The target was a DUF2147 domain-containing protein from *Brachyspira*, with the sequence: MKKNILLIIFTLLFASSVYAANNAKDAEGFWAMPEKPKGRMKTVKIIVIDNKVYAYAVELRDNIKSTLDIHNPNKSLRDKELIGLIFIYDIVFENGQWTTGRIYHTDQGSTYYANINLTEDKNTLLLKASLDKSGMVGATVKWRRLSKEESSKYNDIPINKLRTVEGKGI

The starting design was a 67-residue minibinder: DDAIEVLKRFMGDFFGDDDAEITIYKKEARQLVKEFAKEAKDLDPEDRKKAIKELAKKIEKLADDDD

Here is the predicted structure of the unmutated complex.
Amino acid sequence: MKKNILLIIFTLLFASSVYAANNAKDAEGFWAMPEKPKGRMKTVKIIVIDNKVYAYAVELRDNIKSTLDIHNPNKSLRDKELIGLIFIYDIVFENGQWTTGRIYHTDQGSTYYANINLTEDKNTLLLKASLDKSGMVGATVKWRRLSKEESSKYNDIPINKLRTVEGKGI
Amino acid sequence: DDAIEVLKRFMGDFFGDDDAEITIYKKEARQLVKEFAKEAKDLDPEDRKKAIKELAKKIEKLADDDD
């Protein structure tokens, strides 16, 4: 009896702690993608509007061949800048969790499924990109949260200047 | 193995290098990725995009059949 009660209490407290540790806006902020020079995006801003999570590039890597969305499935959008492109979307915060959304791969012009989570200290974003909605085949990377000092150099991009992969506003 | 390298190549632009943690659940999914890797090795980029879309459909079907 005592052992089973302790296990149940520990399990409930642990699950409740994880549930209570995250709010929708905890993902907001500026994030550094891994320092290895693959892809064209370097720094990402995440915003949350009505429990919906959006991520967009605010800084590109040095020595890239193009700052444009040159592989977009829609040829008419291939002259649009990568800065301000919302490339993670459809993530909604529900029941204490971020739901599965989408991630647009700018160098392939392809869209995959995205899942995010935070470490306990909320300074590392765990991003999983997967081929399937359930996450059976995919890859997970870590993004580091920028400090206030590190992020002070980025100007705000007004929300009405952000665009989706389809070339629309949010 | 070849499945891991294929996933890193197609998804690696978000991940940088070998530090990404690859997930392939179930041997059936791993087999599908291995078959894809053999077929996609010599494809040009346009045909490779088509092939990975087909792989994604097969993986999605596999996940649905288990539920």
């Amino acid at each position: 009896m005592k052992k089973n009660i302790l296990l149940i209490i520990f399990t409930l407290l642990f699950a409740s702690s994880v549930y209570a540790a995250n709010n929708a806006k905890d993902a907001e902020g500026f994030w550094a993608m891994p320092e290895k020079p693959k892809g064209r995006m370097k720094t990402v801003k995440i915003i949350v509007i009505d429990n919906k999570v959006y991520a967009y590039a605010v800084e590109l890597r040095d020595n890239i061949k193009s700052t444009l969305d040159i592989h977009n499935p829609n040829k008419s959008l291939r002259d649009k800048e990568l800065i301000g492109l919302i490339f993670i979307y459809d993530i909604v915060f529900e029941n204490g969790q971020w739901t599965t959304g989408r991630i647009y791969h700018t160098d392939q012009g392809s869209t995959y499924y995205a899942n995010i989570n935070l470490t306990e200290d909320k300074n590392t974003l765990l991003l999983k990109a997967s081929l399937d909605k359930s996450g059976m085949v995919g890859a997970t990377v870590k993004w580091r949260r920028l400090s206030k000092e590190e992020s002070s150099k980025y100007n705000d991009i007004p929300i009405n200047k952000l665009r989706t992969v389809e070339g629309k506003g949010i | 193995d070849d499945a891991i390298e294929v996933l890193k190549r197609f998804m690696g632009d978000f991940f940088g290098d070998d530090d990404a943690e690859i997930t392939i659940y179930k041997k059936e999914a791993r087999q599908l990725v291995k078959e894809f890797a053999k077929e996609a090795k010599d494809l040009d980029p346009e045909d490779r995009k088509k092939a990975i879309k087909e792989l994604a459909k097969k993986i999605e079907k596999l996940a649905d059949d288990d539920d």

The site consisted of target strands bearing Phe87, Ile103, His105, Tyr112 and Leu127 to Ser130, a loop from Leu131 to Met136, and a further strand from Val137 to Trp143. The binder laid its first helix across these strands, paired a short strand with Gly138 and Thr140, and set its second and third helices against the loop. All structures and changes in binding described here were computed, and none was measured. Each mutant was compared with the parent sequence, the best design up to that point.

Tyrosine in place of the binder's Phe14 left predicted binding about the same. The first-helix phenylalanine had packed against the target's Phe87, Ile103 and His105. Tyrosine kept His105, added a backbone hydrogen bond to it and reached Gln108, apparently trading hydrophobic contact for a more polar setting.

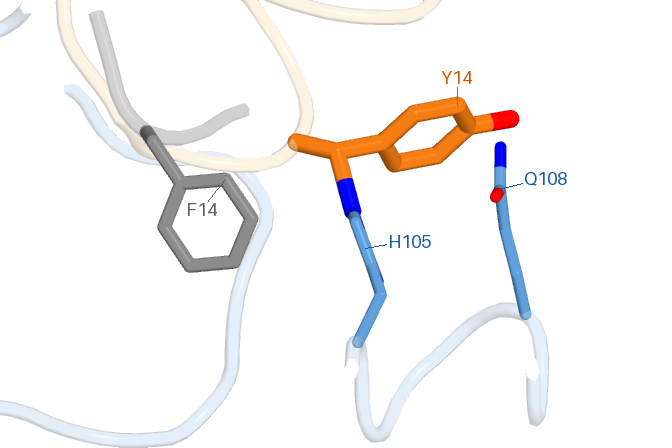
Tyrosine (orange) in place of Phe14 (gray) near the target's His105 and Gln108 (blue), with the old binder laid onto the new pose. Only one of the repeated predictions is pictured each time, with dashes for its possible hydrogen bonds; the discussion ignores those that don't recur across predictions.

A mutant with leucine in place of Phe14, serine in place of Asp17 and aspartate in place of Glu21 was expected neither to help nor to hurt. Leucine rested on the target's His105 and Tyr112, while loop position 17 moved from Lys36 to Pro34. Position 21 kept its backbone bond to the target's Thr140, which needs no particular side chain.

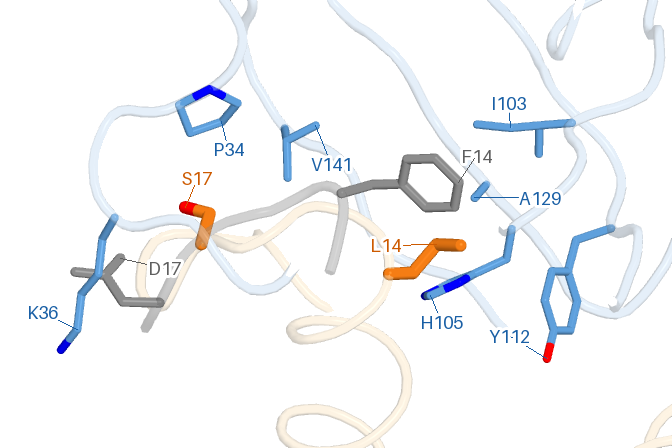
Leucine in place of Phe14 and serine in place of Asp17, with target residues including Pro34, Lys36, His105 and Tyr112.

With leucine in place of Ala29, isoleucine in place of Val33 and leucine in place of Ile52, the modelled interface deteriorated sharply. The enlarged second-helix residues still touched the target's Met136 and Val137, and position 52 remained peripheral. However, the binder's Leu55 lost Leu131 and its Ile59 lost Met136, suggesting that added bulk had disturbed the third helix.

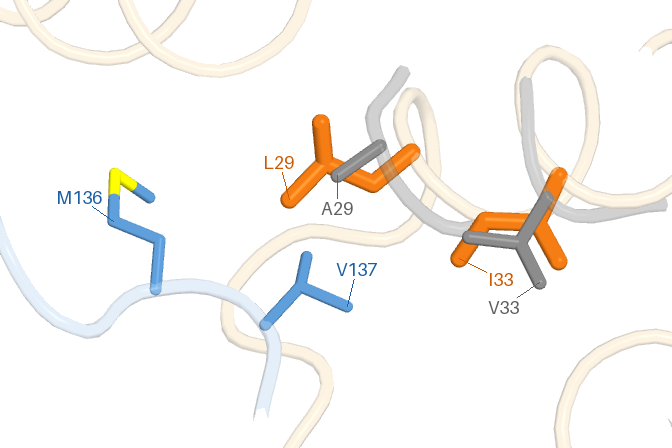
Leucine in place of Ala29 and isoleucine in place of Val33, beside the target's Met136 and Val137.

Glutamate in place of Lys26 was predicted to weaken binding greatly. Both side chains packed from a binder loop onto the target's Met136, so the contacts did not explain the loss. Reversing a charge in an already acidic binder may have been unfavorable.

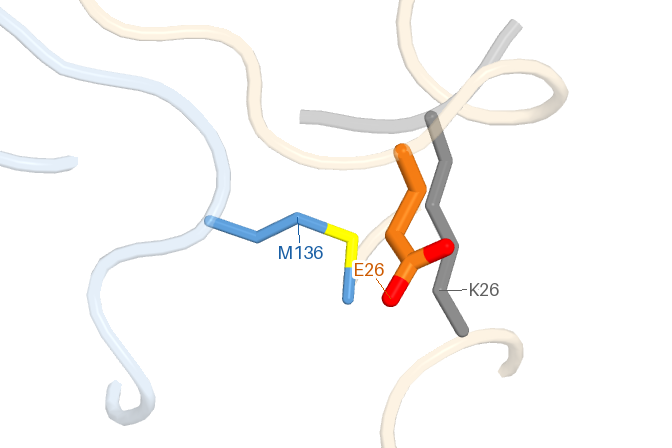
Glutamate in place of Lys26, beside the target's Met136.

Tyrosine in place of Ile24, threonine in place of Ile59 and glutamate in place of Asp66 were together expected to hurt severely. Position 24 only grazed the target, and position 66 made no lasting contact. Ile59 had packed from the third helix against the target's Asp132, Met136 and Val137, and the smaller, polar threonine lost Met136. That was a plausible cause, though it was not tested alone.

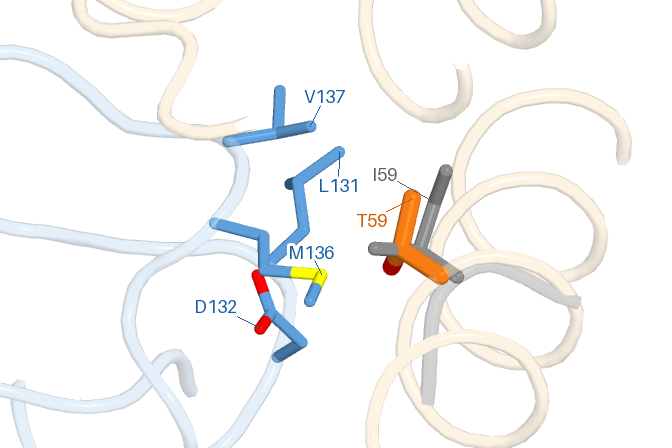
Threonine in place of Ile59, with the target's Leu131, Asp132, Met136 and Val137.

Predicted binding weakened with histidine in place of Leu7, glutamate in place of Gly12 and tryptophan in place of Asp17. Histidine retained the target's Val137 and glutamate brushed Lys38. Tryptophan left Lys36 for Ala129, Ala139 and Val141, while the binder's Phe14 lost Phe87 and Ile103. The large ring may have competed with the first helix for this hydrophobic surface.

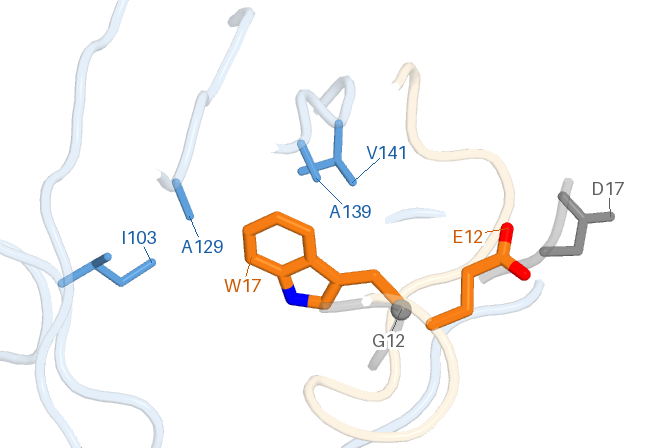
Tryptophan in place of Asp17 and glutamate in place of Gly12, with the target's Ile103, Ala129, Ala139 and Val141, and the old binder laid onto the new pose.

Phenylalanine in place of Ile22 made little difference to the modelled interface. Either residue packed from the binder's strand onto the target's Ala139, so the larger ring found no new partner.

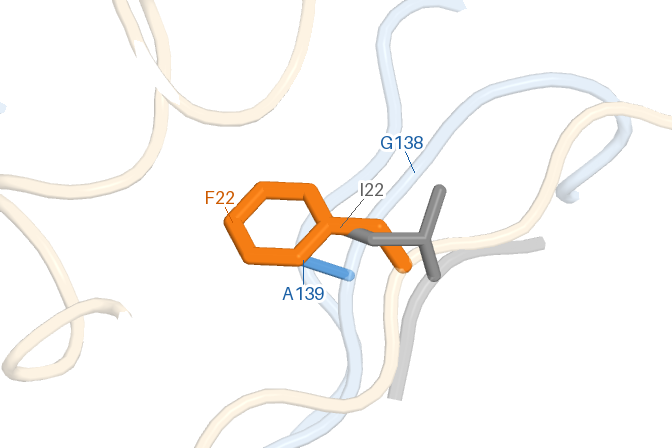
Phenylalanine in place of Ile22, beside the target's Gly138 and Ala139.

Phenylalanine in place of Met11, valine in place of Ala20 and lysine in place of Tyr25 were predicted to strengthen binding, and this mutant became the parent sequence. Methionine had touched the target's Tyr112, Ala129 and Ser130, whereas phenylalanine lay against Ala129, Leu131, Gly138 and Ala139. Such small residues leave a flat surface that probably suited a ring, although the mutations were not separated. Valine made only marginal contact, and lysine preserved the backbone bond to Met136 despite approaching the target's like-charged Lys128.

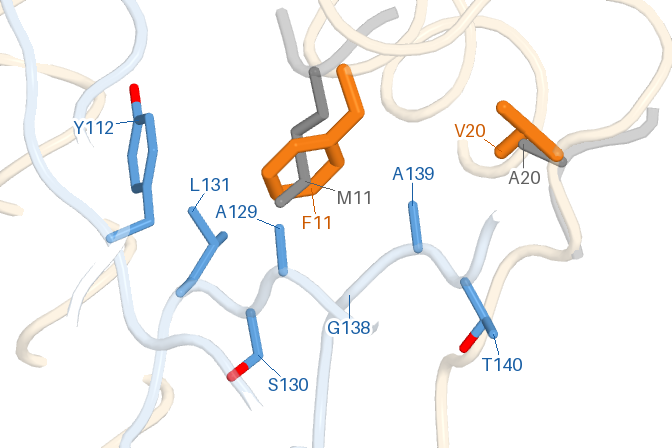
Phenylalanine in place of Met11 and valine in place of Ala20, with target residues including Ala129, Leu131, Gly138 and Ala139.

Methionine in place of Phe14 had no clear effect on predicted binding. It gave up the target's Met41 and Phe87 but held Ile103 and His105 and gained Tyr112, so a flexible chain seemed able to stand in for the ring.

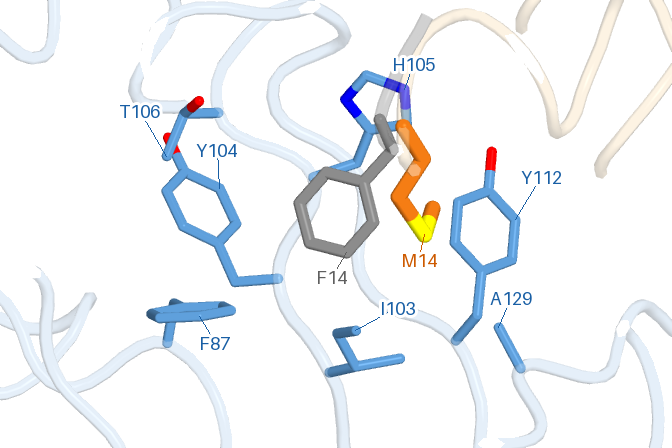
Methionine in place of Phe14, with target residues including Phe87, Ile103, His105 and Tyr112.

The modelled interface improved with leucine in place of Phe15, and the mutation was carried forward. Leucine lost the target's Ala129 but kept Ile103, Leu127 and Val141, and a backbone hydrogen bond to Trp143 appeared. The binder's Phe10 also gained His105, suggesting that the smaller side chain let the first helix settle more favorably.

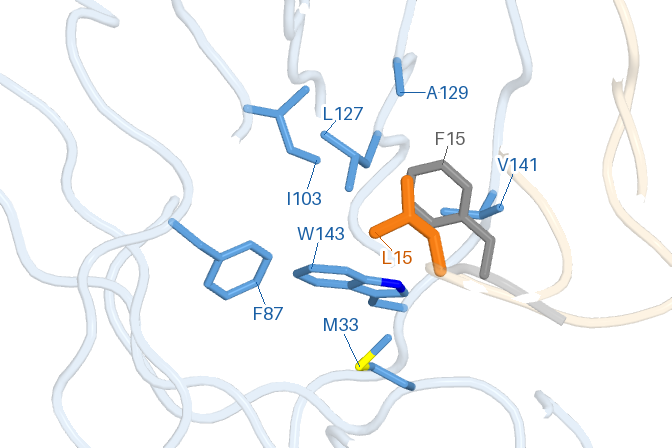
Leucine in place of Phe15, with target residues including Ile103, Leu127, Val141 and Trp143.

Leucine in place of Phe10, glutamine in place of Glu21 and glutamate in place of Ala63 left predicted binding essentially unchanged. Of the ring's packing partners, the target's His105, Gln108, Tyr112 and Leu131, leucine retained only Tyr112. Glutamine preserved the strand pairing. Glutamate hydrogen-bonded to the target's Ser134 but approached the acidic Asp132, so gains and losses may have cancelled.

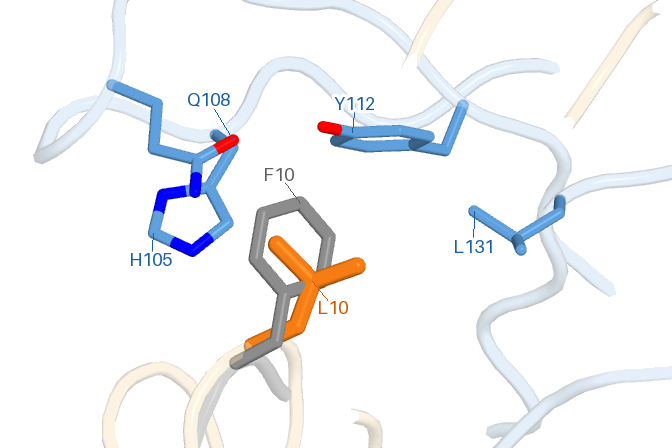
Leucine in place of Phe10, with the target's His105, Gln108, Tyr112 and Leu131.

Alanine in place of Leu55 was expected to hurt. Leucine had packed from the third helix onto the target's Leu131, which a methyl group could not reach. As the only mutation, it pointed to a real role for this hydrophobic pairing in the model.

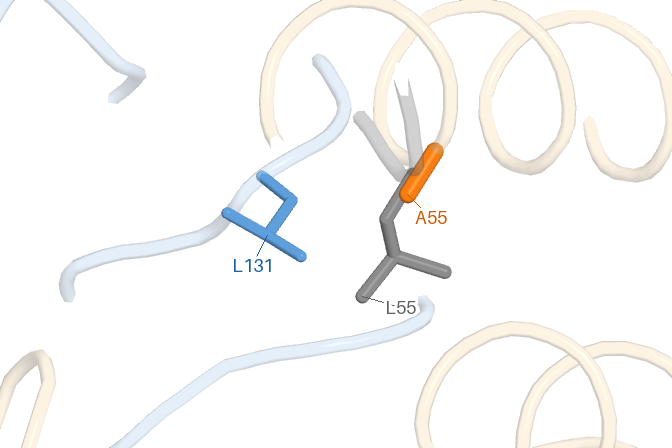
Alanine in place of Leu55, near the target's Leu131.

A mutant carrying leucine in place of Phe14, aspartate in place of Glu21 and glutamine in place of Glu60 was predicted to bind much like the parent sequence. Leucine touched only the target's Ile103 and His105, and aspartate kept the strand pairing. Glutamine removed a negative charge beside the target's Asp132 while still bonding to the backbone of Lys133, but no net benefit emerged.

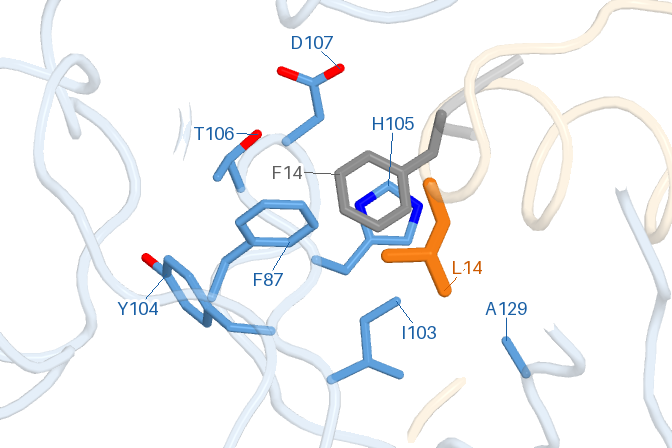
Leucine in place of Phe14, with target residues including Phe87, Ile103 and His105.

Lysine in place of Asp65 was expected to be neutral. Neither residue made lasting contact with the target from this end of the third helix.

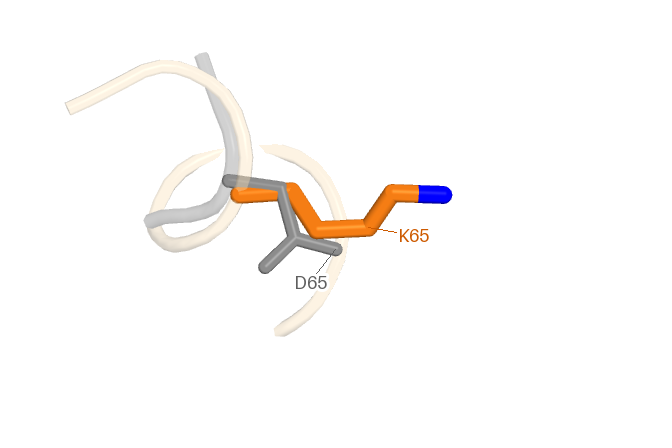
Lysine in place of Asp65, with no target residue close enough to be drawn.

The modelled interface held steady with tyrosine in place of Leu7, leucine in place of Lys25 and leucine in place of Ile52. Tyrosine shifted from the target's Val137 to Ala139, Leu25 removed the charge near Lys128, and Leu52 reached Tyr112 and Leu131. The binder's Phe10 meanwhile lost much of its packing, perhaps offsetting these gains.

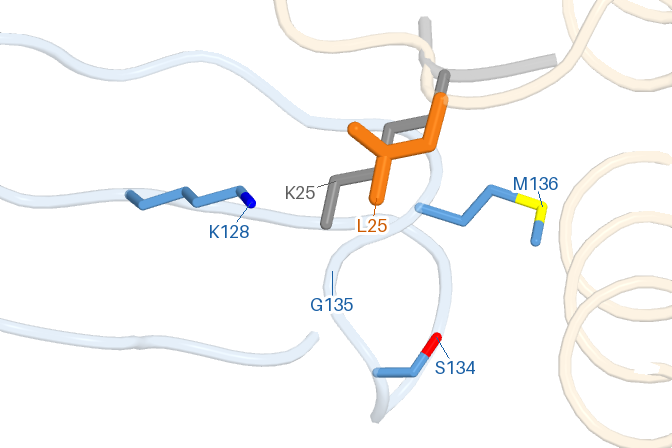
Leucine in place of Lys25, with the target's Lys128, Ser134, Gly135 and Met136.

Leucine in place of Asp66 scarcely altered predicted binding. Where aspartate had made no steady contact, leucine merely brushed the target's Met136, probably too lightly to matter.

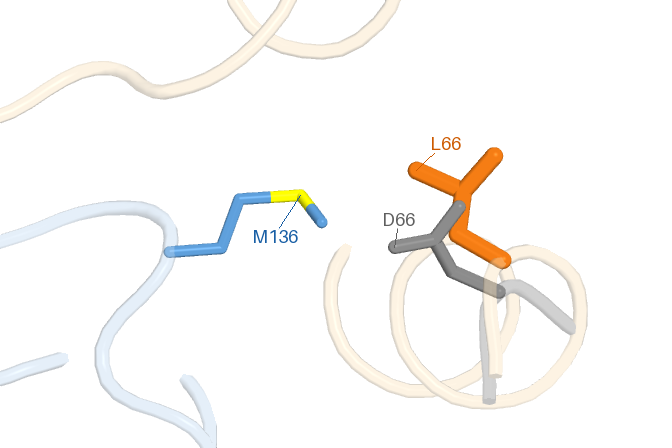
Leucine in place of Asp66, near the target's Met136.

Histidine in place of Leu15, leucine in place of Lys25 and phenylalanine in place of Glu60 were predicted to weaken binding drastically. The polar histidine withdrew from the target's Ile103 and Leu127, lost the bond to Trp143 and only skimmed Val141 and the loop around Lys38. Phenylalanine lost the contacts with Asp132 and Lys133. Since Leu25 kept its backbone bond and had been tolerated before, the other two mutations were the likelier causes.

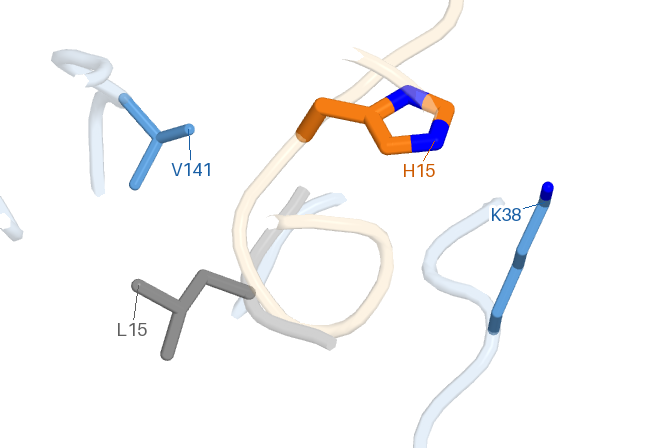
Histidine in place of Leu15 near the target's Lys38 and Val141, with the old binder laid onto the new pose.

Isoleucine in place of Leu15, asparagine in place of Lys53 and tyrosine in place of Ala63 produced no appreciable change in the modelled interface. Isoleucine stayed on the target's Leu127 and Val141, exchanging Ile103 for Met33 and Trp143, consistent with a site suited to branched aliphatic residues. Asparagine hydrogen-bonded to the target's Ser110 and Tyr112 and tyrosine packed on Met136, without evident advantage.

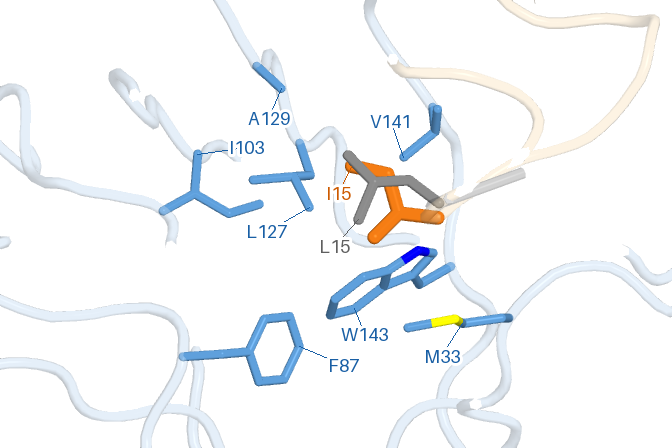
Isoleucine in place of Leu15, with target residues including Met33, Leu127, Val141 and Trp143.

Methionine in place of Ile52, glutamine in place of Glu60 and lysine in place of Asp65 were expected to help, and all were retained. Isoleucine had only grazed the target's Tyr112, whereas methionine packed on Leu131, and the binder's Ala56 and Ala63 gained Tyr112 and Asp132, respectively. Glutamine again removed the like charge beside Asp132, and lysine stayed clear of the target. The latter two had appeared in neutral mutants, which made methionine a likely contributor, though a joint effect remained possible.

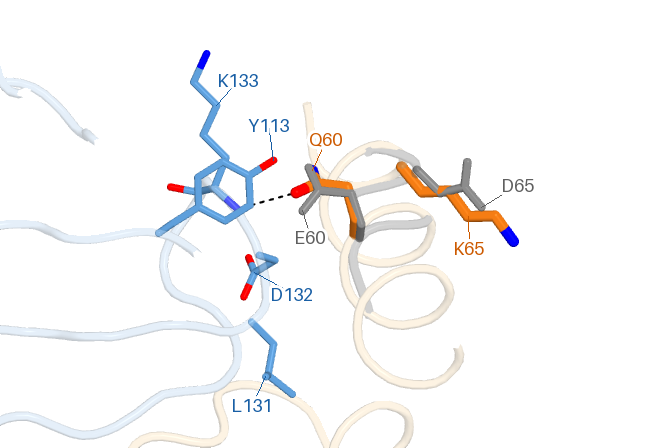
Glutamine in place of Glu60 and lysine in place of Asp65, with the target's Tyr113, Leu131, Asp132 and Lys133.

This mutant was the best overall, with a confidently modelled interface and predicted binding far stronger than that of the starting design. It carried Phe11, Leu15, Val20, Lys25, Met52, Gln60 and Lys65 in the sequence: DDAIEVLKRFFGDFLGDDDVEITIKKKEARQLVKEFAKEAKDLDPEDRKKAMKELAKKIQKLADKDD

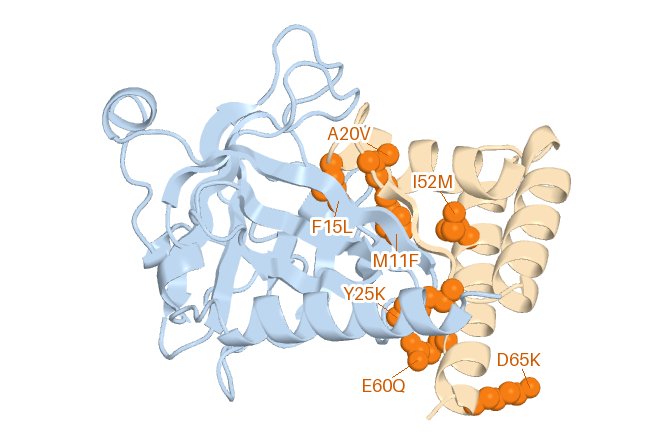
The final complex, with the target in pale blue, the binder in pale orange and side chains differing from the start as orange spheres.

The predictions favored a hydrophobic first helix, with phenylalanine at binder position 11 over the target's Ala129, Gly138 and Ala139, and leucine or isoleucine at position 15 against Leu127 and Val141. Position 14, beside the target's His105, accepted several sizeable uncharged residues. Positions 21, 23 and 25 supplied backbone hydrogen bonds, and the side chains at 21 and 25 could vary. On the third helix, the best design placed Met52 and Leu55 against the target's Leu131, Ile59 against Met136 and Val137, and a neutral, polar Gln60 beside Asp132.

The clearest mutations to avoid were glutamate at binder position 26 and alanine at 55, each predicted to hurt on its own. Added bulk at 17, 29 and 33, histidine at 15, threonine at 59 and phenylalanine at 60 were also suspect, but only as parts of combined mutants.